# Fitting a minibinder to a helical face of a MarR regulator

A binder for this site has to cover greasy side chains while accommodating the charged ones beside them. Burying valine, isoleucine or methionine is generally favorable, but shielding a neighboring lysine or glutamate from water costs energy unless it finds a polar partner. The target is a MarR family transcriptional regulator from Lactobacillaceae, and the binder is a 93-residue miniprotein. All structures and binding effects here are predicted from computer-built interfaces, and none is measured.

Target sequence: MNKDEHLYDELCLSIYNTNRYFHHLYGYVLEKYDLSYLQYMSLLIIYKQNSVKLMDIGAELELSSNTLTPVIEKLVNKSWIIKVQSSQDRRVKVLKMSDQKVTTFERILYEIRIMRDNLIHQSGRPIEEVLRENQALNQVLKKMIQEKKRYEDEL

Starting binder: MAKEFQKFLKELEKHFKTREDFQNYVWKAIKEGHKELEKKLGGDPDLSKITFEFLQSIFDPKKLEKLFKKYPKSKILKFLVDKVKEKAKEVMQ

Structure prediction before any mutation:
């Protein structure tokens, strides 16, 4: 009862702080490349999939095109991304990482990996269990948000 | 030791068209040295820690000085510095 109420408040604050701490840690690497966390995540999706549409990035990050468009335009202006015609449909433009930036992005990935390996060594916790628990919670939260949206739309 | 290595890095940079190409070449040398140490040291927690701090510090003179003061006797840091020097000779010759 009152005990459960305190635990929910502590959980919410803990998750909020965990997210802030990860952003700070990634900042140790990303700041020297003049990249935000969202810019990095966008580049990661483009790098892993070789070429993608803006909508595909939005689907992966669960963000609207309105939110992502200025992020992508900044990356184009910084020469990280180029827009090219799709080989499948010439009317469609896709986003690819600039060839001259591929090696630099691989350097960023390596620096983040070494930082992560250092974290794993210090934590002493089974990271797979932590990940699984967080993913399960996120699935429940996402479902609750979607159910609330459907209820509102039906009215 | 820090000032001598900084002078070495400045001379090495002159052999590259861009600072980005220079930094990526140095990074690849550090990556190679780290891989070699992984084979010898296994999961030594100092390996990842020192490699990360070196990568964050190497191109900032003040951070590099602080790094060498923090790890004055580190064989890991010395090995990584020597690996950079070794790979640099391939470009400077």
């Amino acid at each position: 009862m009152n005990k459960d109420e305190h635990l929910y408040d502590e959980l919410c604050l803990s998750i909020y702080n965990t997210n802030r701490y990860f952003h700070h840690l990634y900042g140790y690497v990303l700041e020297k490349y003049d990249l935000s966390y969202l810019q990095y995540m966008s580049l990661l999706i483009i790098y892993k999939q070789n070429s993608v549409k803006l909508m595909d990035i939005g689907a992966e990050l669960e963000l609207s095109s309105n939110t992502l468009t200025p992020v992508i335009e900044k990356l184009v202006n910084k020469s990280w991304i180029i827009k090219v015609q799709s080989s499948q449909d010439r009317r469609v433009k896709v986003l690819k990482m600039s060839d001259q930036k591929v090696t630099t992005f691989e350097r960023i990935l390596y620096e983040i990996r070494i930082m992560r390996d250092n974290l794993i060594h210090q934590s002493g916790r089974p990271i797979e269990e932590v990940l699984r628990e967080n993913q399960a919670l996120n699935q429940v939260l996402k479902k609750m948000i979607q159910e609330k949206k459907r209820y509102e739309d039906e009215l | 030791m820090a000032k001598e290595f900084q002078k070495f890095l400045k001379e090495l940079e002159k052999h590259f068209k861009t600072r980005e190409d220079f930094q990526n070449y140095v990074w690849k040398a550090i990556k190679e040295g780290h891989k070699e140490l992984e084979k010898k040291l296994g999961g030594d927690p100092d390996l990842s820690k020192i490699t990360f701090e070196f990568l964050q510090s190497i191109f900032d003179p003040k951070k590099l000085e602080k790094l060498f003061k923090k790890y004055p006797k580190s064989k890991i840091l010395k090995f990584l510095v020597d690996k950079v020097k070794e790979k640099a000779k391939e470009v400077m010759q």

The binder meets the target with its second and third helices. Every change is made in the binder, and each mutant is built on the best design so far and compared with it.

## 1. Asparagine 24 to glutamine, leucine 55 to tyrosine

Asn24 touches target Thr103 and hydrogen-bonds to Thr104 and Arg107. Leu55 rests on target Tyr110 and Glu111, with a backbone hydrogen bond to Lys32.

Modeling suggests that, with these changes, the binder loses much of its affinity. No reliable binding arrangement emerges. Both side chains grow and may crowd the interface, though their effects cannot be separated.

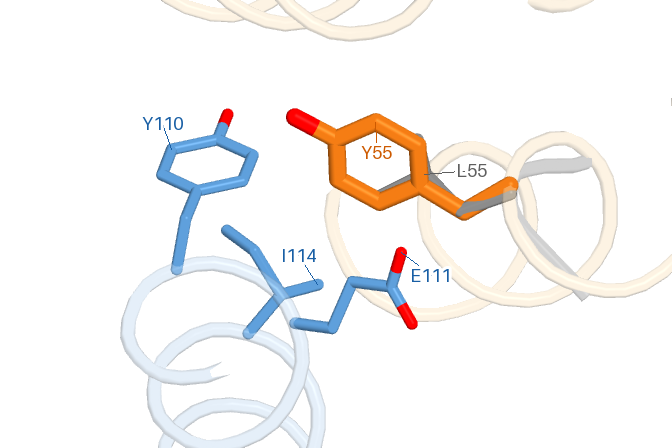
Leucine 55 to tyrosine, overlaid on the earlier design's pose near Tyr110, Glu111 and Ile114, with the old side chain gray, the new one orange and target residues blue. In every panel, a dashed line is a polar contact in that particular model; a bond that most other predictions lack is treated as absent in the text.

## 2. Phenylalanine 52 to methionine, leucine 55 to tyrosine

Phe52 covers a hydrophobic patch formed by target Val29, Ile114 and Met115. Leu55 lies one helical turn away, against target Tyr110 and Glu111.

Judged against the best design so far, this mutant's predicted hold is far looser. Its placement on the target is uncertain. Tyr55 is common to both mutants so far, but trading a rigid ring for flexible methionine could also be costly.

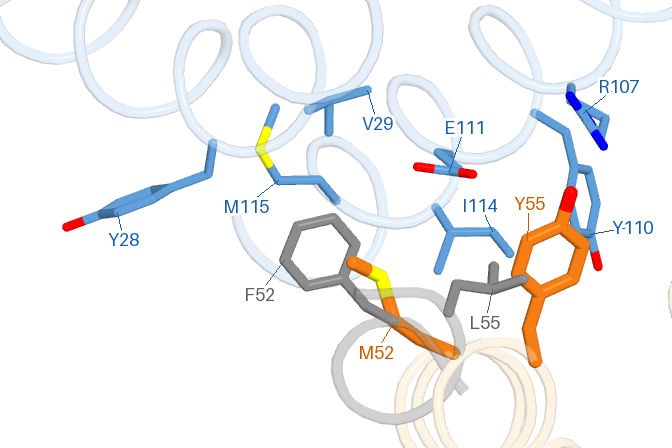
Phenylalanine 52 to methionine and leucine 55 to tyrosine, with target Val29, Tyr110, Glu111, Ile114 and Met115.

## 3. Tryptophan 27 to phenylalanine

Trp27, on helix 2, spreads across target Glu106, Arg107 and Tyr110.

The sequence containing Phe27 is predicted to bind more loosely. The smaller ring keeps Arg107 and Tyr110 but no longer reaches Glu106, and binder Leu55 loses its contact with Tyr110. A new salt bridge from binder Glu38 to target Arg113 does not compensate. Tryptophan's broader surface probably suits this spot.

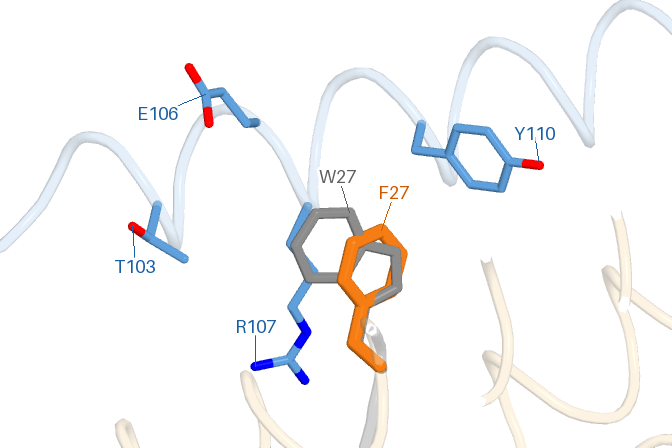
Tryptophan 27 to phenylalanine, beside target Glu106, Arg107 and Tyr110.

## 4. Glutamine 23 to leucine, histidine 34 to isoleucine

Gln23 lies against target Arg107 and hydrogen-bonds to it, while His34 touches target Ile114.

Modeling suggests a large loss of affinity, and the complex is too uncertain to interpret. Leucine's side chain cannot accept a hydrogen bond from arginine, which is one plausible cost, but Ile34 may contribute too.

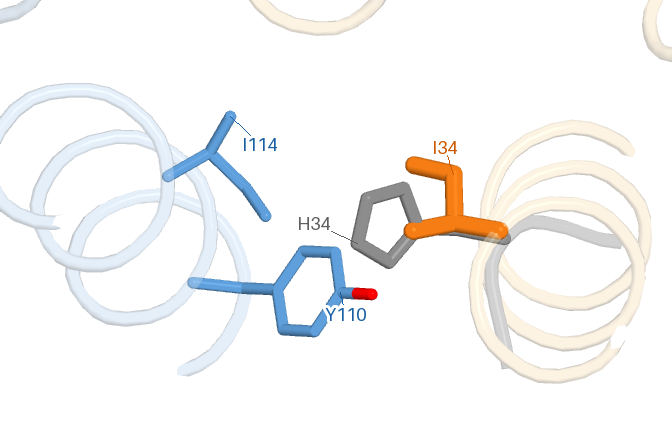
Histidine 34 to isoleucine, near target Tyr110 and Ile114.

## 5. Phenylalanine 59 to lysine

Phe59 sits in a loop and only grazes target Arg107.

The mutant's predicted hold is much looser than that of the best design so far. It has no dependable pose, and so small a contact does not explain the loss. The ring may support the binder's own structure, or a positive charge may be unwelcome near the arginine.

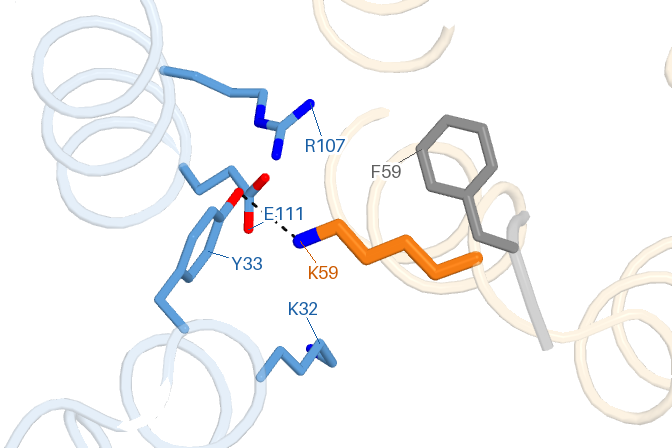
Phenylalanine 59 to lysine, with target Lys32, Tyr33, Arg107 and Glu111.

## 6. Glutamine 56 to methionine

Gln56, on helix 3, hydrogen-bonds to target Lys32 and Glu111.

The sequence containing Met56 is expected to bind about as tightly as before. Methionine gives up both hydrogen bonds and instead lies against target Tyr28, Val29, Lys32 and Glu111. The added packing apparently offsets the lost polar bonds. The change is not kept, and the starting binder remains the best design so far.

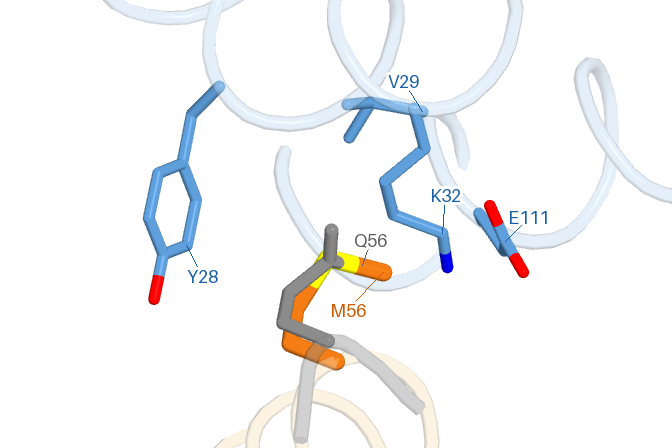
Glutamine 56 to methionine, among target Tyr28, Val29, Lys32 and Glu111.

## 7. Leucine 55 to phenylalanine, phenylalanine 59 to methionine

Leu55 meets target Tyr110 and Glu111, and Phe59 brushes target Arg107.

In the model, affinity falls sharply and no convincing complex forms. Both positions stay hydrophobic, so shape probably matters as well as greasiness. Either the ring added at 55 or the ring removed at 59 could be responsible.

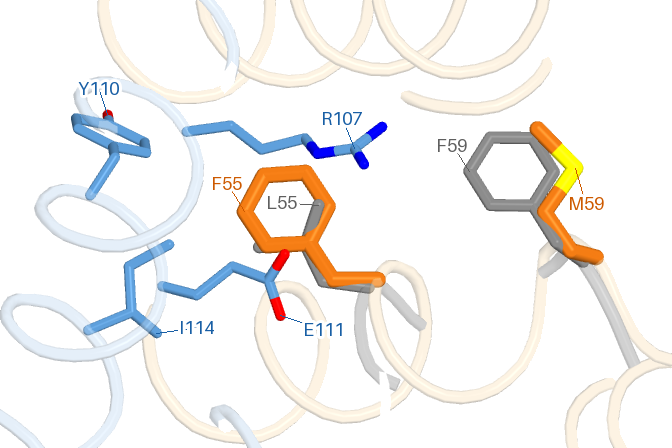
Leucine 55 to phenylalanine and phenylalanine 59 to methionine, near target Arg107, Tyr110, Glu111 and Ile114.

## 8. Glutamate 20 to asparagine, serine 48 to alanine

Glu20 forms a salt bridge with target Lys101 and both touches and hydrogen-bonds to Thr104. Ser48 sits against target Asp117 and Asn118.

Against the best design so far, the computed hold is far looser, with no trustworthy pose. Neutral asparagine cannot form the salt bridge, and alanine removes a hydroxyl from polar surroundings. Either loss may matter.

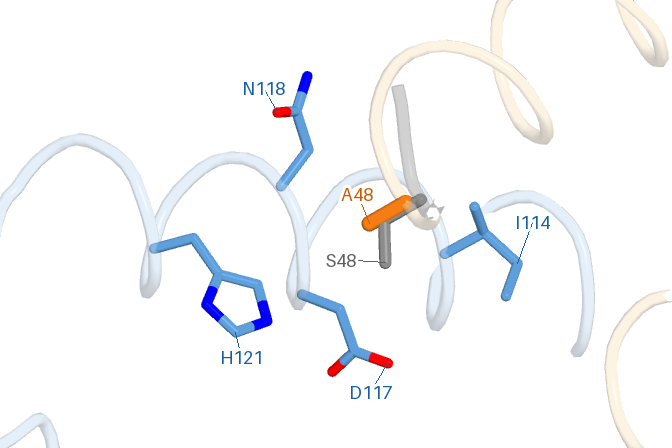
Serine 48 to alanine, facing target Ile114, Asp117, Asn118 and His121.

## 9. Phenylalanine 52 to leucine

Here the ring that covers target Val29, Ile114 and Met115 is changed on its own.

The sequence containing Leu52 is predicted to bind much more loosely, and its position on the target is unresolved. The patch seems to need a large, flat side chain, which would also fit the result with methionine in mutant 2.

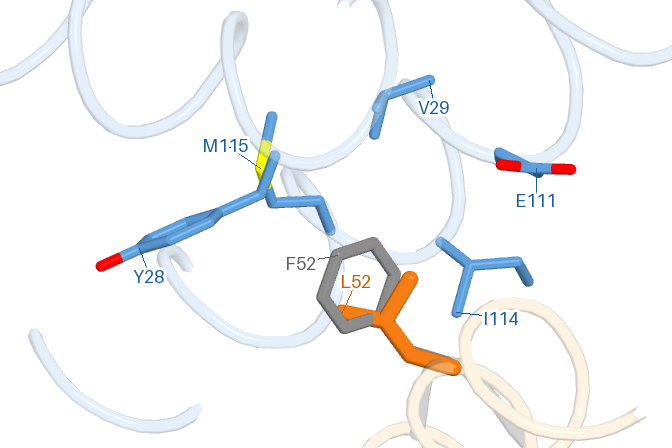
Phenylalanine 52 to leucine, over target Val29, Ile114 and Met115.

## 10. Glutamine 56 to isoleucine, phenylalanine 59 to leucine

Gln56 bonds to target Lys32 and Glu111, while Phe59 lies at the fringe of target Arg107.

Modeling suggests that much of the affinity is lost, leaving no clear binding mode. Branched isoleucine may fit less easily than methionine does at 56. However, the mutant also lacks Phe59, whose replacement alone is costly in mutant 5.

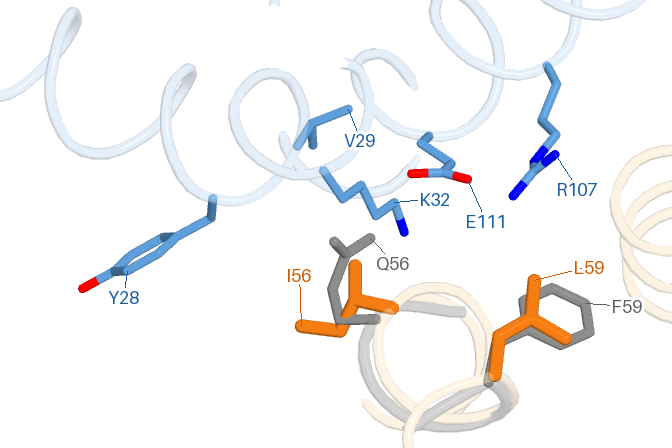
Glutamine 56 to isoleucine and phenylalanine 59 to leucine, overlaid on the earlier design's pose near target Val29, Lys32, Arg107 and Glu111.

## 11. Leucine 55 to asparagine

Leu55 contacts target Tyr110 and Glu111, and its backbone bonds to Lys32.

The predicted hold is looser than in the best design so far. Asn55 retains the backbone bond and the Glu111 contact but loses Tyr110. Binder Gln56 also loses its bond to Glu111, although binder Glu38 gains a salt bridge to target Arg113. A polar amide probably matches the tyrosine ring less well than leucine does.

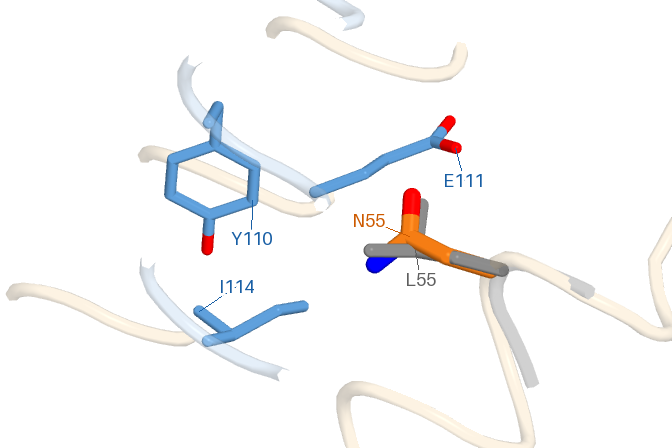
Leucine 55 to asparagine, beside target Tyr110, Glu111 and Ile114.

## 12. Threonine 51 to glutamate

Thr51, on helix 3, touches only target Ile114.

The sequence containing Glu51 is predicted to bind more tightly. Glutamate keeps the Ile114 contact and adds a hydrogen bond to target Tyr110. Binder His34 also trades its Ile114 contact for a bond to Tyr110. Glutamate likely suits this spot because its carbon stem can lie on a greasy surface while its carboxylate reaches a polar partner. This mutant becomes the best design so far.

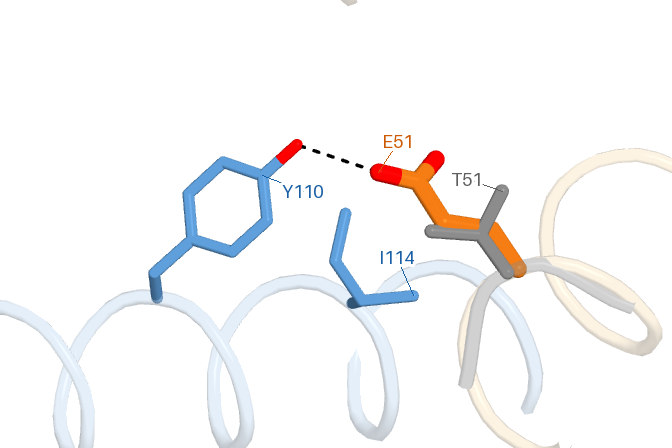
Threonine 51 to glutamate, next to target Tyr110 and Ile114.

## 13. Leucine 55 to alanine, glutamine 56 to leucine

In the Glu51 design, Leu55 rests on target Tyr110 and Glu111. Gln56 touches target Tyr28 and bonds to Lys32 and Glu111.

Modeling suggests a steep drop in affinity, without a reliable pose. Alanine may leave a gap and leucine cannot make glutamine's side-chain bonds, but neither effect is isolated.

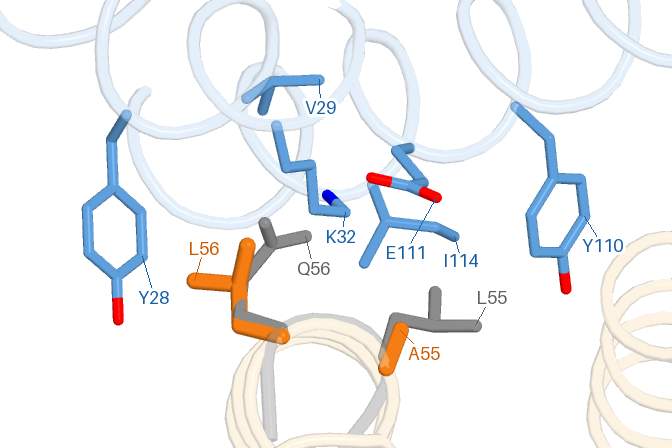
Leucine 55 to alanine and glutamine 56 to leucine, overlaid on the earlier design's pose near target Lys32, Tyr110, Glu111 and Ile114.

## 14. Lysine 35 to glutamate, glutamine 56 to methionine

Lys35, on helix 2, has no lasting contact with the target. Gln56 meets target Tyr28, Lys32 and Glu111.

Judged against the best design so far, the predicted hold is firmer. Met56 lies against target Val29, Lys32 and Glu111, while Glu35 stays out of steady contact. Binder Pro45 now touches target His121, and Glu51 adds packing against Tyr110, though His34 loses its bond there.

Met56 alone makes little difference in the starting binder, so the gain may come from the charge reversal at 35 or from the combination with Glu51. The contacts do not settle this. Both changes join Glu51 in the best design so far.

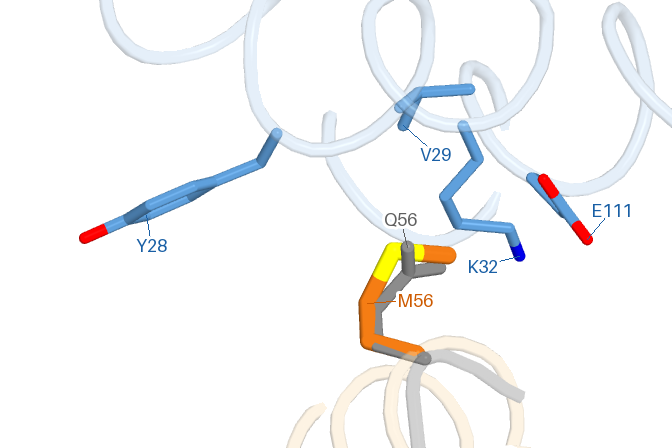
Glutamine 56 to methionine, with target Tyr28, Val29, Lys32 and Glu111.

## 15. Glycine 43 to leucine, leucine 55 to alanine

Gly43, in a loop, skims target His121. Leu55 now contacts target Tyr110, Glu111 and Ile114.

The sequence containing both changes is expected to bind far more loosely. Ala55 keeps only the backbone bond to target Lys32, and Leu43 finds no steady partner. The lost packing is a likely cause, but replacing glycine may also strain the loop.

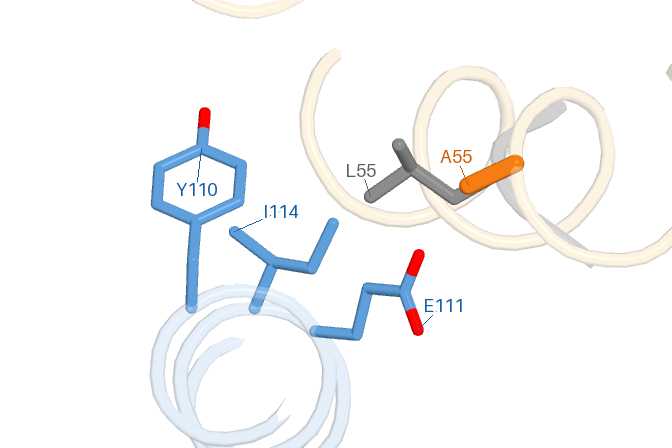
Leucine 55 to alanine, opposite target Tyr110, Glu111 and Ile114.

## 16. Glutamate 51 to threonine, phenylalanine 59 to asparagine

Glu51 bonds to target Tyr110 and lies against both it and Ile114. Phe59 just reaches target Arg107.

Modeling suggests that the binder loses affinity. Thr51 touches only Ile114, and Asn59 makes no lasting contact. Binder His34 returns to Ile114, and Gln23 swaps its packing on Arg107 for a backbone bond. The loss is consistent with the benefit of Glu51 in mutant 12, though Asn59 may share the responsibility.

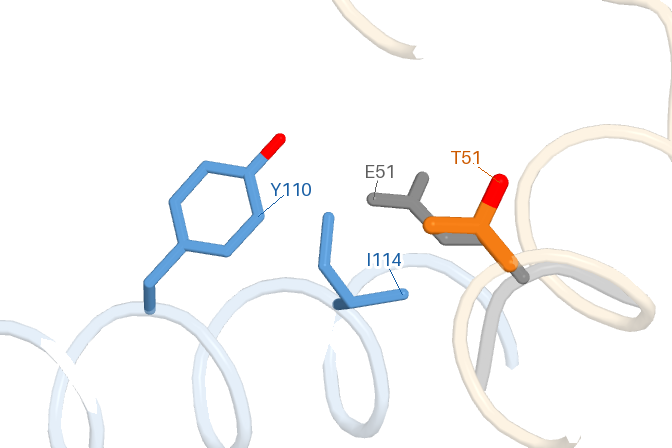
Glutamate 51 to threonine, near target Tyr110 and Ile114.

## 17. Isoleucine 30 to proline

Ile30 lies within helix 2 and makes only glancing contact with target Tyr110.

The computed hold is far looser than that of the best design so far. Pro30 still grazes Tyr110, and binder His34 gains a bond to it. Farther away, binder Glu20 stops packing on Thr104, Asn24 loses its bond to Arg107, and Pro45 leaves His121. Proline lacks the backbone NH that a helix needs, so it probably distorts the helix and displaces distant contacts.

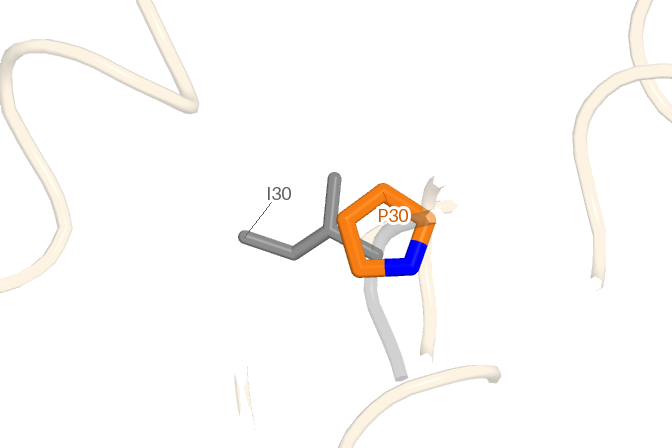
Isoleucine 30 to proline, with no target residue close enough to be drawn.

## 18. Lysine 31 to tryptophan

Lys31, on helix 2, lies against target Tyr110.

The sequence containing Trp31 is predicted to bind much more loosely. Tryptophan still touches Tyr110, and binder His34 gains both packing and a hydrogen bond there, while Pro45 loses target His121. These shifts do not readily explain so large a loss. The bulky ring may fit poorly, or lysine's charge may be useful.

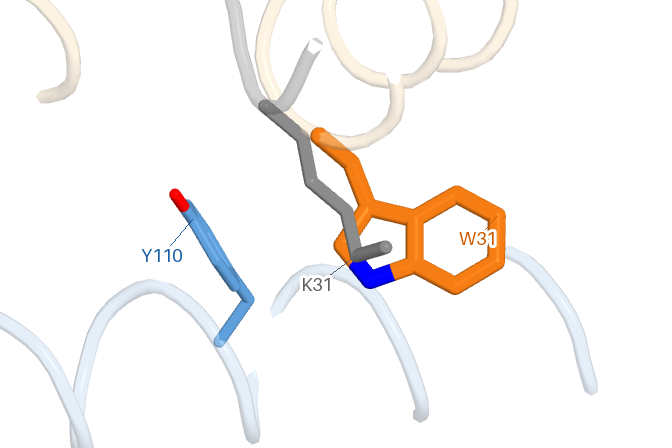
Lysine 31 to tryptophan, against target Tyr110.

## What the target asks of a binder

The best design overall is mutant 14, carrying lysine 35 to glutamate, threonine 51 to glutamate and glutamine 56 to methionine. Its interface is modeled with confidence, and its predicted binding is far better than the starting binder's.

Final binder: MAKEFQKFLKELEKHFKTREDFQNYVWKAIKEGHEELEKKLGGDPDLSKIEFEFLMSIFDPKKLEKLFKKYPKSKILKFLVDKVKEKAKEVMQ

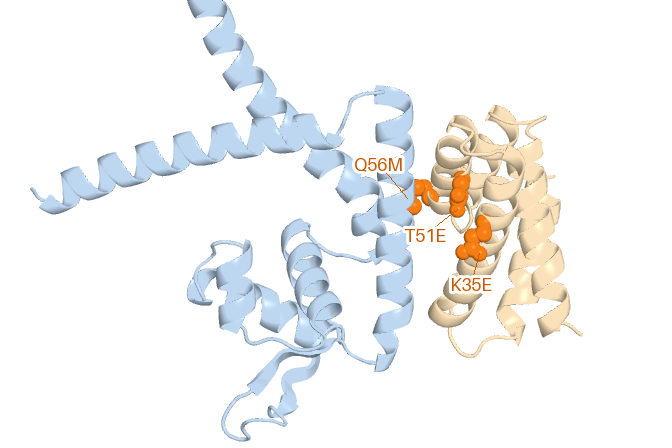
The final complex, with the target pale blue, the binder pale orange and the side chains that differ from the start as orange spheres.

The predictions favor a closely fitted hydrophobic center. The binder needs an aromatic ring at 52 over target Val29, Ile114 and Met115, a medium-sized aliphatic side chain such as Leu55 against Tyr110, Glu111 and Ile114, and the broad ring of Trp27 across Glu106, Arg107 and Tyr110. Position 56 accepts glutamine or methionine, both long and flexible.

Around this center, the models favor side chains that combine packing with polarity, most clearly Glu51 at target Tyr110, with Lys31 against the same ring. Binder Glu20, Gln23 and Asn24 supply polar partners for target Lys101, Thr104 and Arg107, and Ser48 meets Asp117 and Asn118, although none of these four is changed alone.

The predictions argue against shrinking the rings at 27 and 52, replacing Leu55, adding a bulky ring at 31, or putting proline in helix 2. They also favor keeping Phe59: it hardly meets the target, yet every mutant that replaces it is predicted to bind more weakly.